A surface rich in aliphatic and aromatic side chains poses a chemical problem: one greasy patch resembles another, so a binder must find a fit through shape and the few polar groups available. The target here, a MAPEG family membrane protein from Alphaproteobacteria, offers such a surface to a 69-residue minibinder with two helices. The structures and outcomes below are all computed, so nothing said about binding has been measured.

Target sequence: MFDRIVYVLLDLYFTGATLMSIELEMLVWVATMTLCLWIPYILPSTVIGGVMAALKRQGDEATPYPWTGRAKRAHNNAIENLIPFTAIVLVAHMAEISNETTQLAAIAYFWFRAVHYVFYTLGIPILRTLSFFGGWLAQLCIAYQILSL

Starting binder: SAAELLKALFKRMVEALERIPRNRGGGGDEEELEDDYFMLMMAMMMTFPALVTARLEMREEIERRLRRR

Backbone model:
């Protein structure tokens, strides 16, 4: 009797446990990563030019190295592309659309954005372009699932 | 494993941060200082994939435990 009651309660707990959709979780991961992408190009400027110069920065200053300038541009690109990804994922959630395609596309989008920042910062234009295109296709895949209802 | 990768990345970040003040003060090579900042950027960028991989592994384990036999 007692063991059966415990088993039923554990089963109800695990049955009632919910994971946030993988699409929403990947949105949070992409957004959090993008939130941190300023660090690689601001940190060298702060150490080299001092904290007060960093606090007075207006955004038109040159970066210390060519790759820090590329990192700044990659960060801006990541922000620009997060806006449609956020809209598409939130609409999919509100429409209760989640399938294998939308889940895989959201995971793929995170990875394409992560490597895009690295390739852009490294100055590898072919891999940068391919990673951007992959992210673009991932967004289109999710959008297609919504629009083909 | 994701835990071993995170420990290695953290160790690399700490080592880079310790070197930066020394390179500034020692008449050190500007290329060495630039390499330290670049290494720090790479370690930071590897942290997010490691965390996501660990989280996806946790989700798979939760899903296995939720399946009925």
């Amino acid at each position: 009797m007692f063991d059966r009651i415990v088993y039923v309660l554990l089963d109800l707990y695990f049955t009632g446990a919910t994971l946030m959709s993988i699409e929403l979780e990947m949105l949070v991961w992409v957004a959090t990563m993008t939130l941190c992408l300023w660090i690689p190009y601001i940190l060298p400027s702060t150490v080299i030019g001092g904290v007060m110069a960093a606090l007075k920065r207006q955004g038109d200053e040159a970066t210390p190295y060519p790759w820090t300038g590329r990192a700044k541009r990659a960060h801006n690109n990541a922000i620009e592309n997060l806006i449609p990804f956020t809209a598409i994922v939130l609409v999919a959630h509100m429409a209760e659309i989640s399938n294998e395609t939308t889940q895989l596309a959201a995971i793929a989008y995170f990875w394409f954005r992560a490597v895009h920042y690295v390739f852009y910062t490294l100055g590898i234009p072919i891999l940068r372009t391919l990673s951007f295109f992959g992210g673009w296709l991932a967004q289109l895949c999710i959008a297609y699932q919504i629009l083909s209802l | 494993s994701a835990a071993e990768l995170l420990k290695a990345l953290f160790k690399r970040m700490v080592e880079a941060l310790e070197r930066i003040p020394r390179n500034r003060g020692g008449g050190g090579d500007e290329e060495e200082l630039e390499d330290d900042y670049f290494m720090l950027m790479m370690a930071m960028m590897m942290t997010f994939p490691a965390l996501v991989t660990a989280r996806l592994e946790m989700r798979e384990e939760i899903e296995r435990r939720l399946r009925r036999r």

Each round alters the working design, the best binder so far, which is replaced only when a variant outperforms it.

Problem: What does A2L, at the start of the binder's first helix, do?

Solution: It ranks worse. A2 has no steady contact with the target, yet with leucine there the complex cannot be modelled with confidence. The contacts offer no explanation.

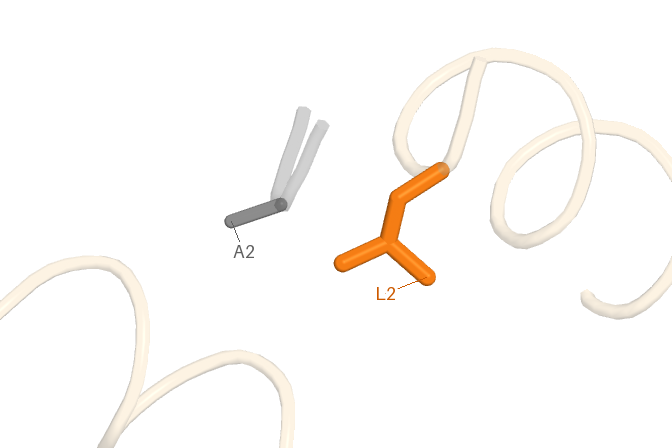
A2L laid onto the earlier pose, with the old side chain gray and the new one orange; target residues, blue in these close-ups, are too distant to appear. Only one of the repeated predictions is pictured each time, with dashes for its possible hydrogen bonds; the text counts only contacts that most of the models share.

Problem: How does R22E, a charge reversal late in the first helix, fare?

Solution: It is predicted to be harmless, but no improvement. Neither side chain steadily touches the target, which may be why the charge matters little. R22 stays.

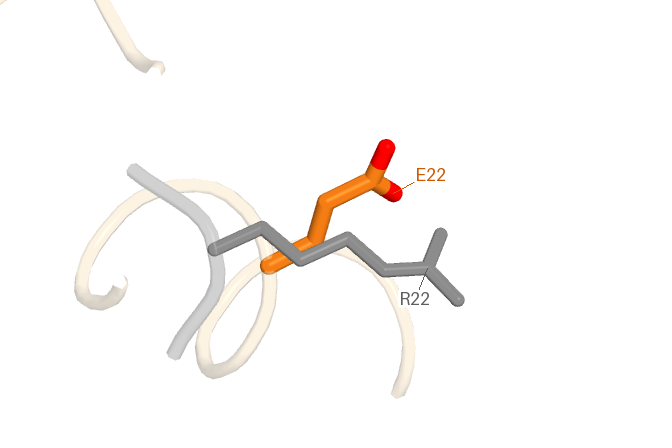
R22E, with no target residue near enough to draw.

Problem: What follows from I20W, which enlarges a first-helix side chain?

Solution: The variant underperforms in silico. I20 only grazes the target's V47, and the tryptophan version has no reliable pose. The large ring may fit poorly here, or isoleucine may support the binder's own fold.

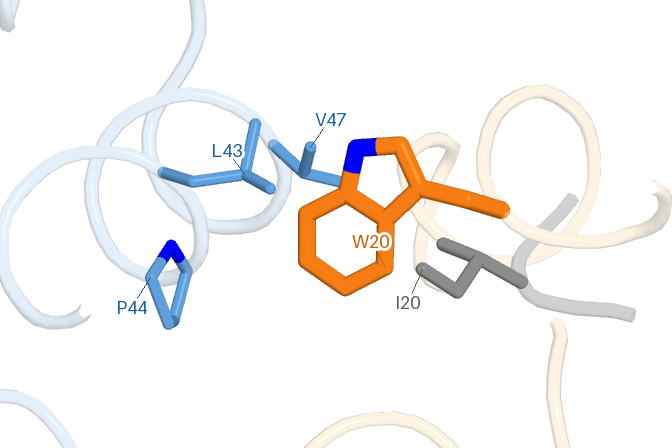
I20W laid onto the earlier pose, near target L43, P44 and V47.

Problem: What happens with R59Y, in the second helix?

Solution: It is predicted to bind worse. R59 packs against the target's L19 and I22, hydrogen bonds to the M20 backbone and forms a salt bridge with E25. Tyrosine offers packing surface but no positive charge, and its placement on the target becomes uncertain.

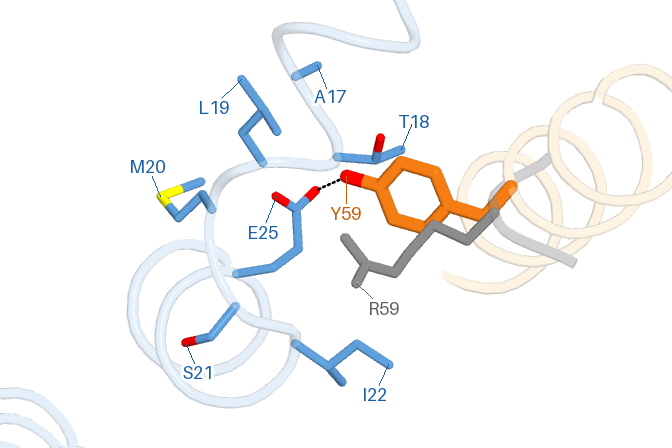
R59Y, with target L19, M20, I22 and E25.

Problem: How does the smaller replacement R59A compare with the working design?

Solution: This change ranks worse too, again without a dependable pose. Alanine cannot reach arginine's partners. Since both a large and a small neutral residue lose ground, arginine's charge and hydrogen bonding probably matter.

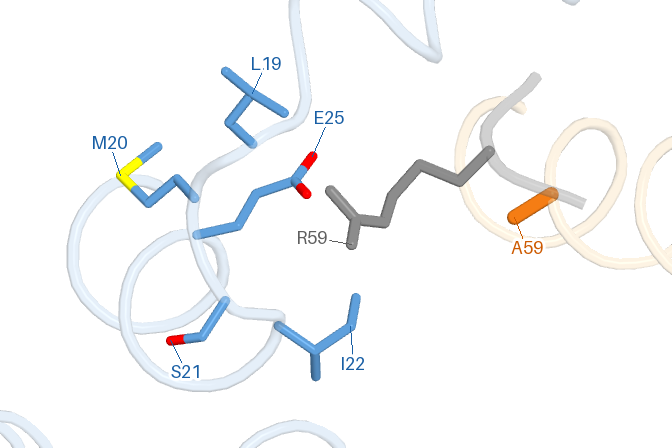
R59A, with target L19, M20, I22 and E25.

Problem: What is the effect of D29G, in the loop between the binder's helices?

Solution: The ranking is about the same. Glycine removes a charge and adds flexibility, but neither residue engages the target steadily. D29 is retained.

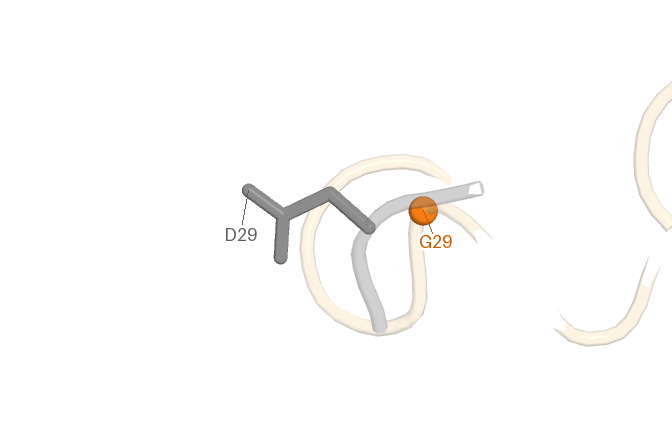
D29G, with no target residue in drawing range.

Problem: What does the small, polar replacement I20S do?

Solution: It is predicted to be harmful. In place of isoleucine's light touch on target V47, there is no trustworthy pose. Taken with I20W, this suggests that the position suits a medium-sized hydrophobic side chain, perhaps for packing within the binder.

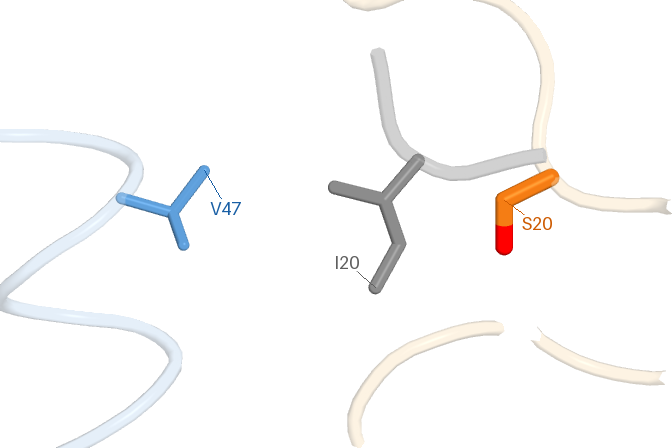
I20S laid onto the earlier pose, beside target V47.

Problem: How does R24M, at the end of the first helix, perform?

Solution: It ranks about level with the working design. R24 packs against target V47 and hydrogen bonds to its backbone; methionine keeps only the packing. That hydrogen bond appears dispensable, but with nothing gained, R24 stays.

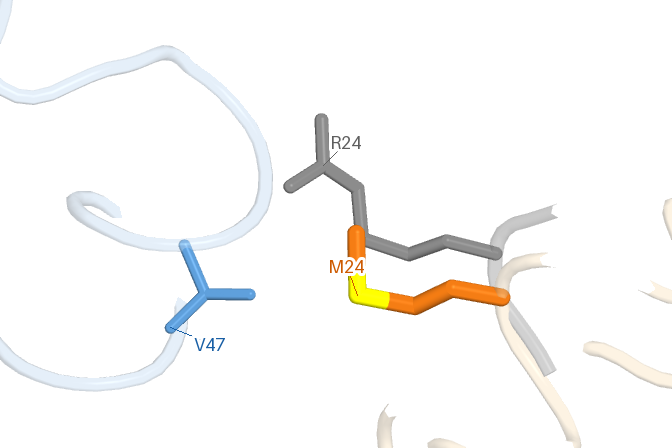
R24M beside target V47.

Problem: What comes of F38I, in the second helix?

Solution: It outperforms the working design in silico and is carried forward. F38 lies against the target's W67 and L122, whereas isoleucine touches only W67. Elsewhere, binder I20 settles against target V47, binder Y37 reaches L43 and binder M45 reaches A114, while binder M41 leaves W67. The smaller side chain may let the helix seat more snugly.

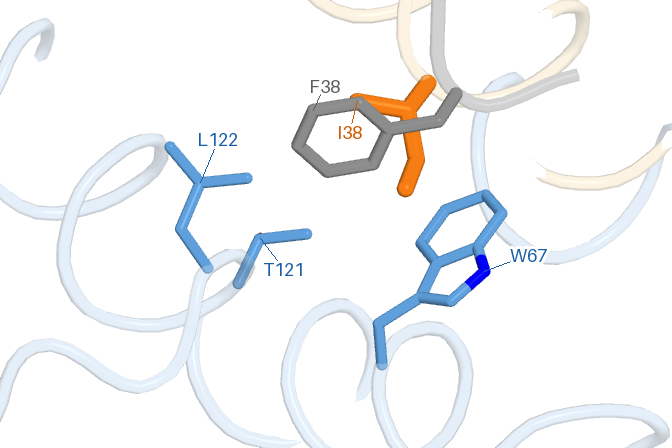
F38I, with target W67, T121 and L122.

Problem: What does F48Y, adding a hydroxyl midway along the second helix, do?

Solution: The variant ranks far worse, and no pose can be assigned with confidence. F48 nestles among the target's W29, T32, M33, C36 and F110. This mostly nonpolar pocket probably lacks room for a hydroxyl, or a partner to repay the cost of burying it.

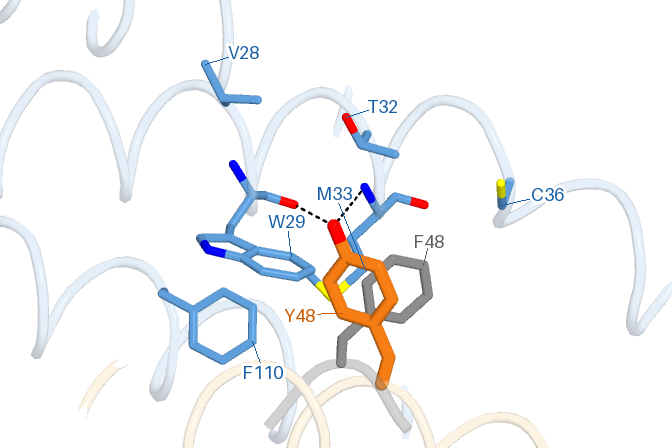
F48Y among target W29, T32, M33, C36 and F110.

Problem: What about Y37F, removing a hydroxyl earlier in that helix?

Solution: It is predicted to be helpful and joins the working design. Both rings pack against the target's L43, P44, V47, Y65 and W67, and binder M41 and M44 now gain target L122 and L37, respectively. Tyrosine shows no hydrogen bond to the target here, so phenylalanine plausibly gives the same packing without a polar group to bury.

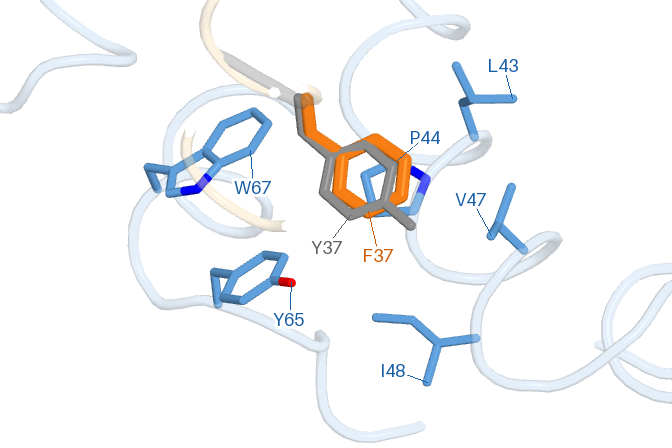
Y37F, with target L43, P44, V47, Y65 and W67.

Problem: How do K11E in the first helix and E30P, L66R and R68H in the second fare together?

Solution: The combination ranks better, and all four are kept. Binder positions 11, 30 and 68 have no steady target contact before or after. At 66, leucine's packing on target T15 gives way to an arginine hydrogen bond with the A17 backbone. Arginine suits an exposed loop carbonyl, and proline can suit the start of a helix, but no single change can be credited.

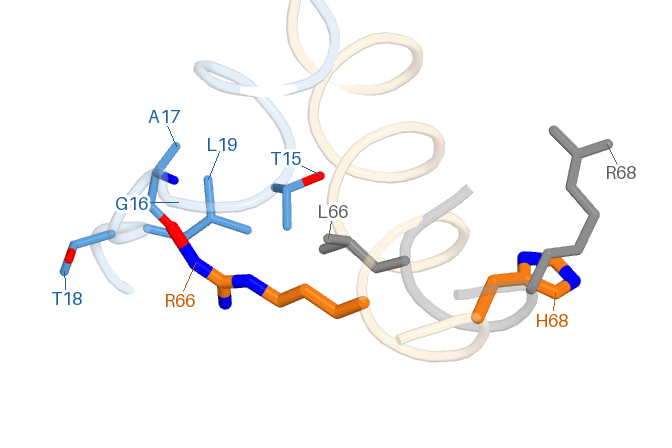
L66R and R68H, near target T15, G16 and A17.

Problem: What does A2L do in the updated working design?

Solution: Once more it underperforms in silico. This time there is a pose, with position 2 still free of steady target contact. Binder P30 gains a backbone hydrogen bond to target Y65, and binder R24 loses its packing on V47. These distant shifts do not clearly explain the result.

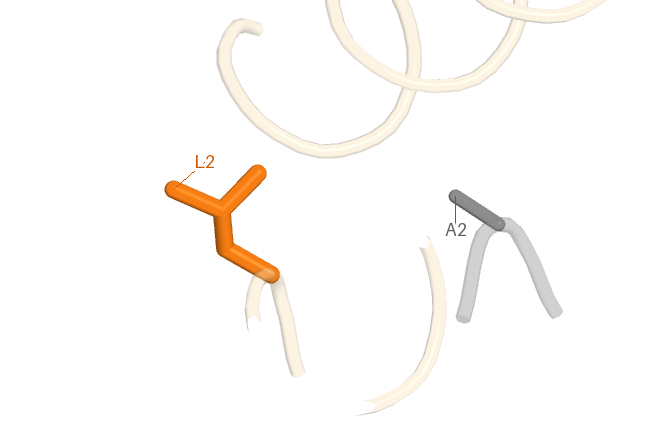
A2L with the old binder laid onto the new pose and no target residue close enough to show.

Problem: What results from E34I, early in the second helix?

Solution: It is predicted to bind far worse. E34 packs against the target's Y65 and W67 and hydrogen bonds to W67; isoleucine keeps only Y65. Binder F37, M41 and M44 lose target L43, L122 and C36, respectively, although binder R69 gains a hydrogen bond to T15. Glutamate can accept a bond from tryptophan's ring NH, which likely helps hold the helix in register.

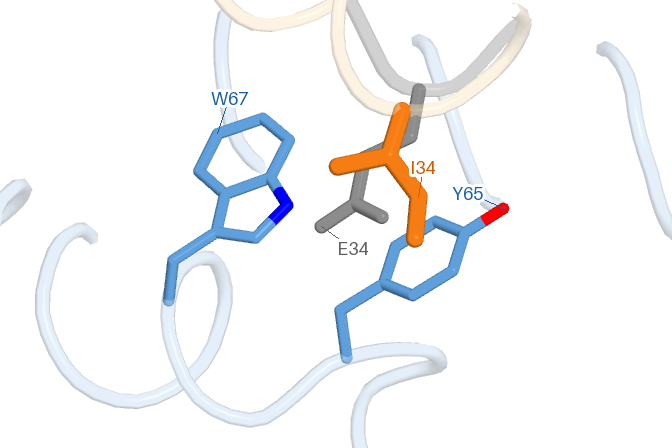
E34I beside target Y65 and W67.

Problem: How does P21R, late in the first helix, perform?

Solution: It ranks better and enters the working design. Neither residue steadily touches the target, so contacts do not account for the gain. Replacing proline, which lacks a backbone NH, may stabilize the helix.

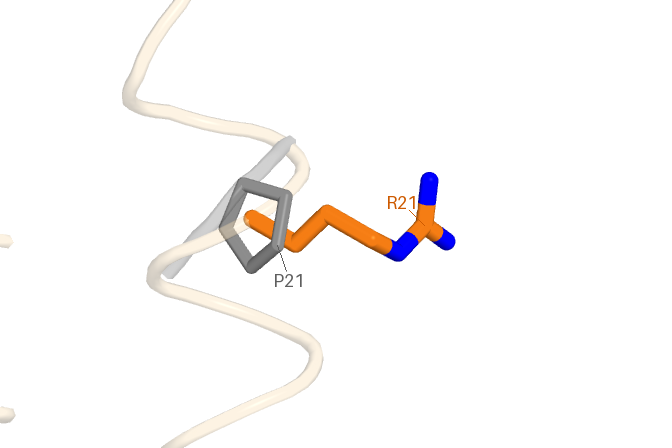
P21R, with no target residue close enough to draw.

Problem: What happens when R24E in the first helix is combined with M42E, F48L and R59Y in the second?

Solution: The set ranks far worse and is dropped. No convincing pose remains. Glutamates replace binder residues that pack against target V47 and V118, leucine removes the ring from the pocket by F110, and tyrosine cannot form the salt bridge to E25. R59Y is already predicted to be harmful alone, but each change's share here is unknown.

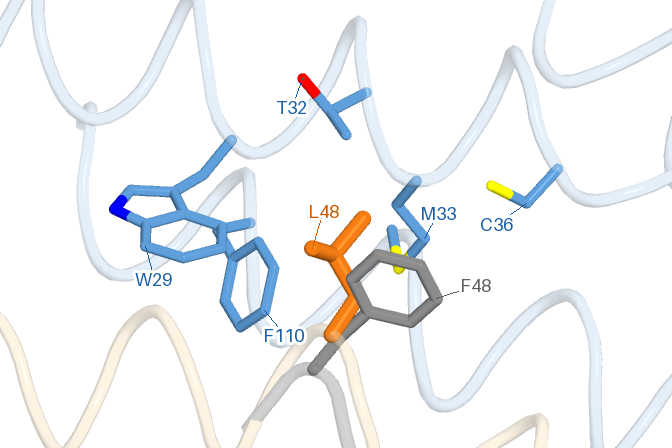
F48L laid onto the earlier pose, among target W29, T32, M33, C36 and F110.

The best design overall carries K11E, P21R, E30P, Y37F, F38I, L66R and R68H. It ranks far better than the start, with a confidently predicted interface.

Final binder: SAAELLKALFERMVEALERIRRNRGGGGDPEELEDDFIMLMMAMMMTFPALVTARLEMREEIERRRRHR

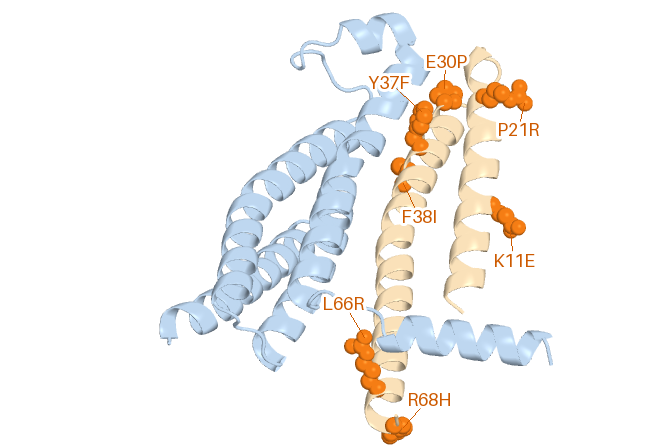
The whole final complex, with the target pale blue, the binder pale orange and the changed side chains as orange spheres.

For this target, the predictions favor a long helix with a hydrophobic face and polar anchors toward either end. That face wants phenylalanine at binder position 37, against target L43 through V47, Y65 and W67; isoleucine over phenylalanine at 38, beside W67; and phenylalanine at 48, in the pocket of T32, M33, C36 and F110. Binder M41, M42, M44, M45, P49, L51, V52 and L56 complete the modelled packing, though none is tested alone.

The favored anchors are binder E34, bonded to target W67, and binder R59, paired with target E25 and the M20 backbone. Binder R55 also meets E25, and binder R66 bonds to the T15 and A17 backbone, but their individual worth is untested. In the first helix, the predictions prefer isoleucine at 20 and arginine over proline at 21. They argue against hydroxyls on the rings at 37 and 48, replacing E34 or R59 with the neutral residues tried, tryptophan or serine at 20, and leucine at 2.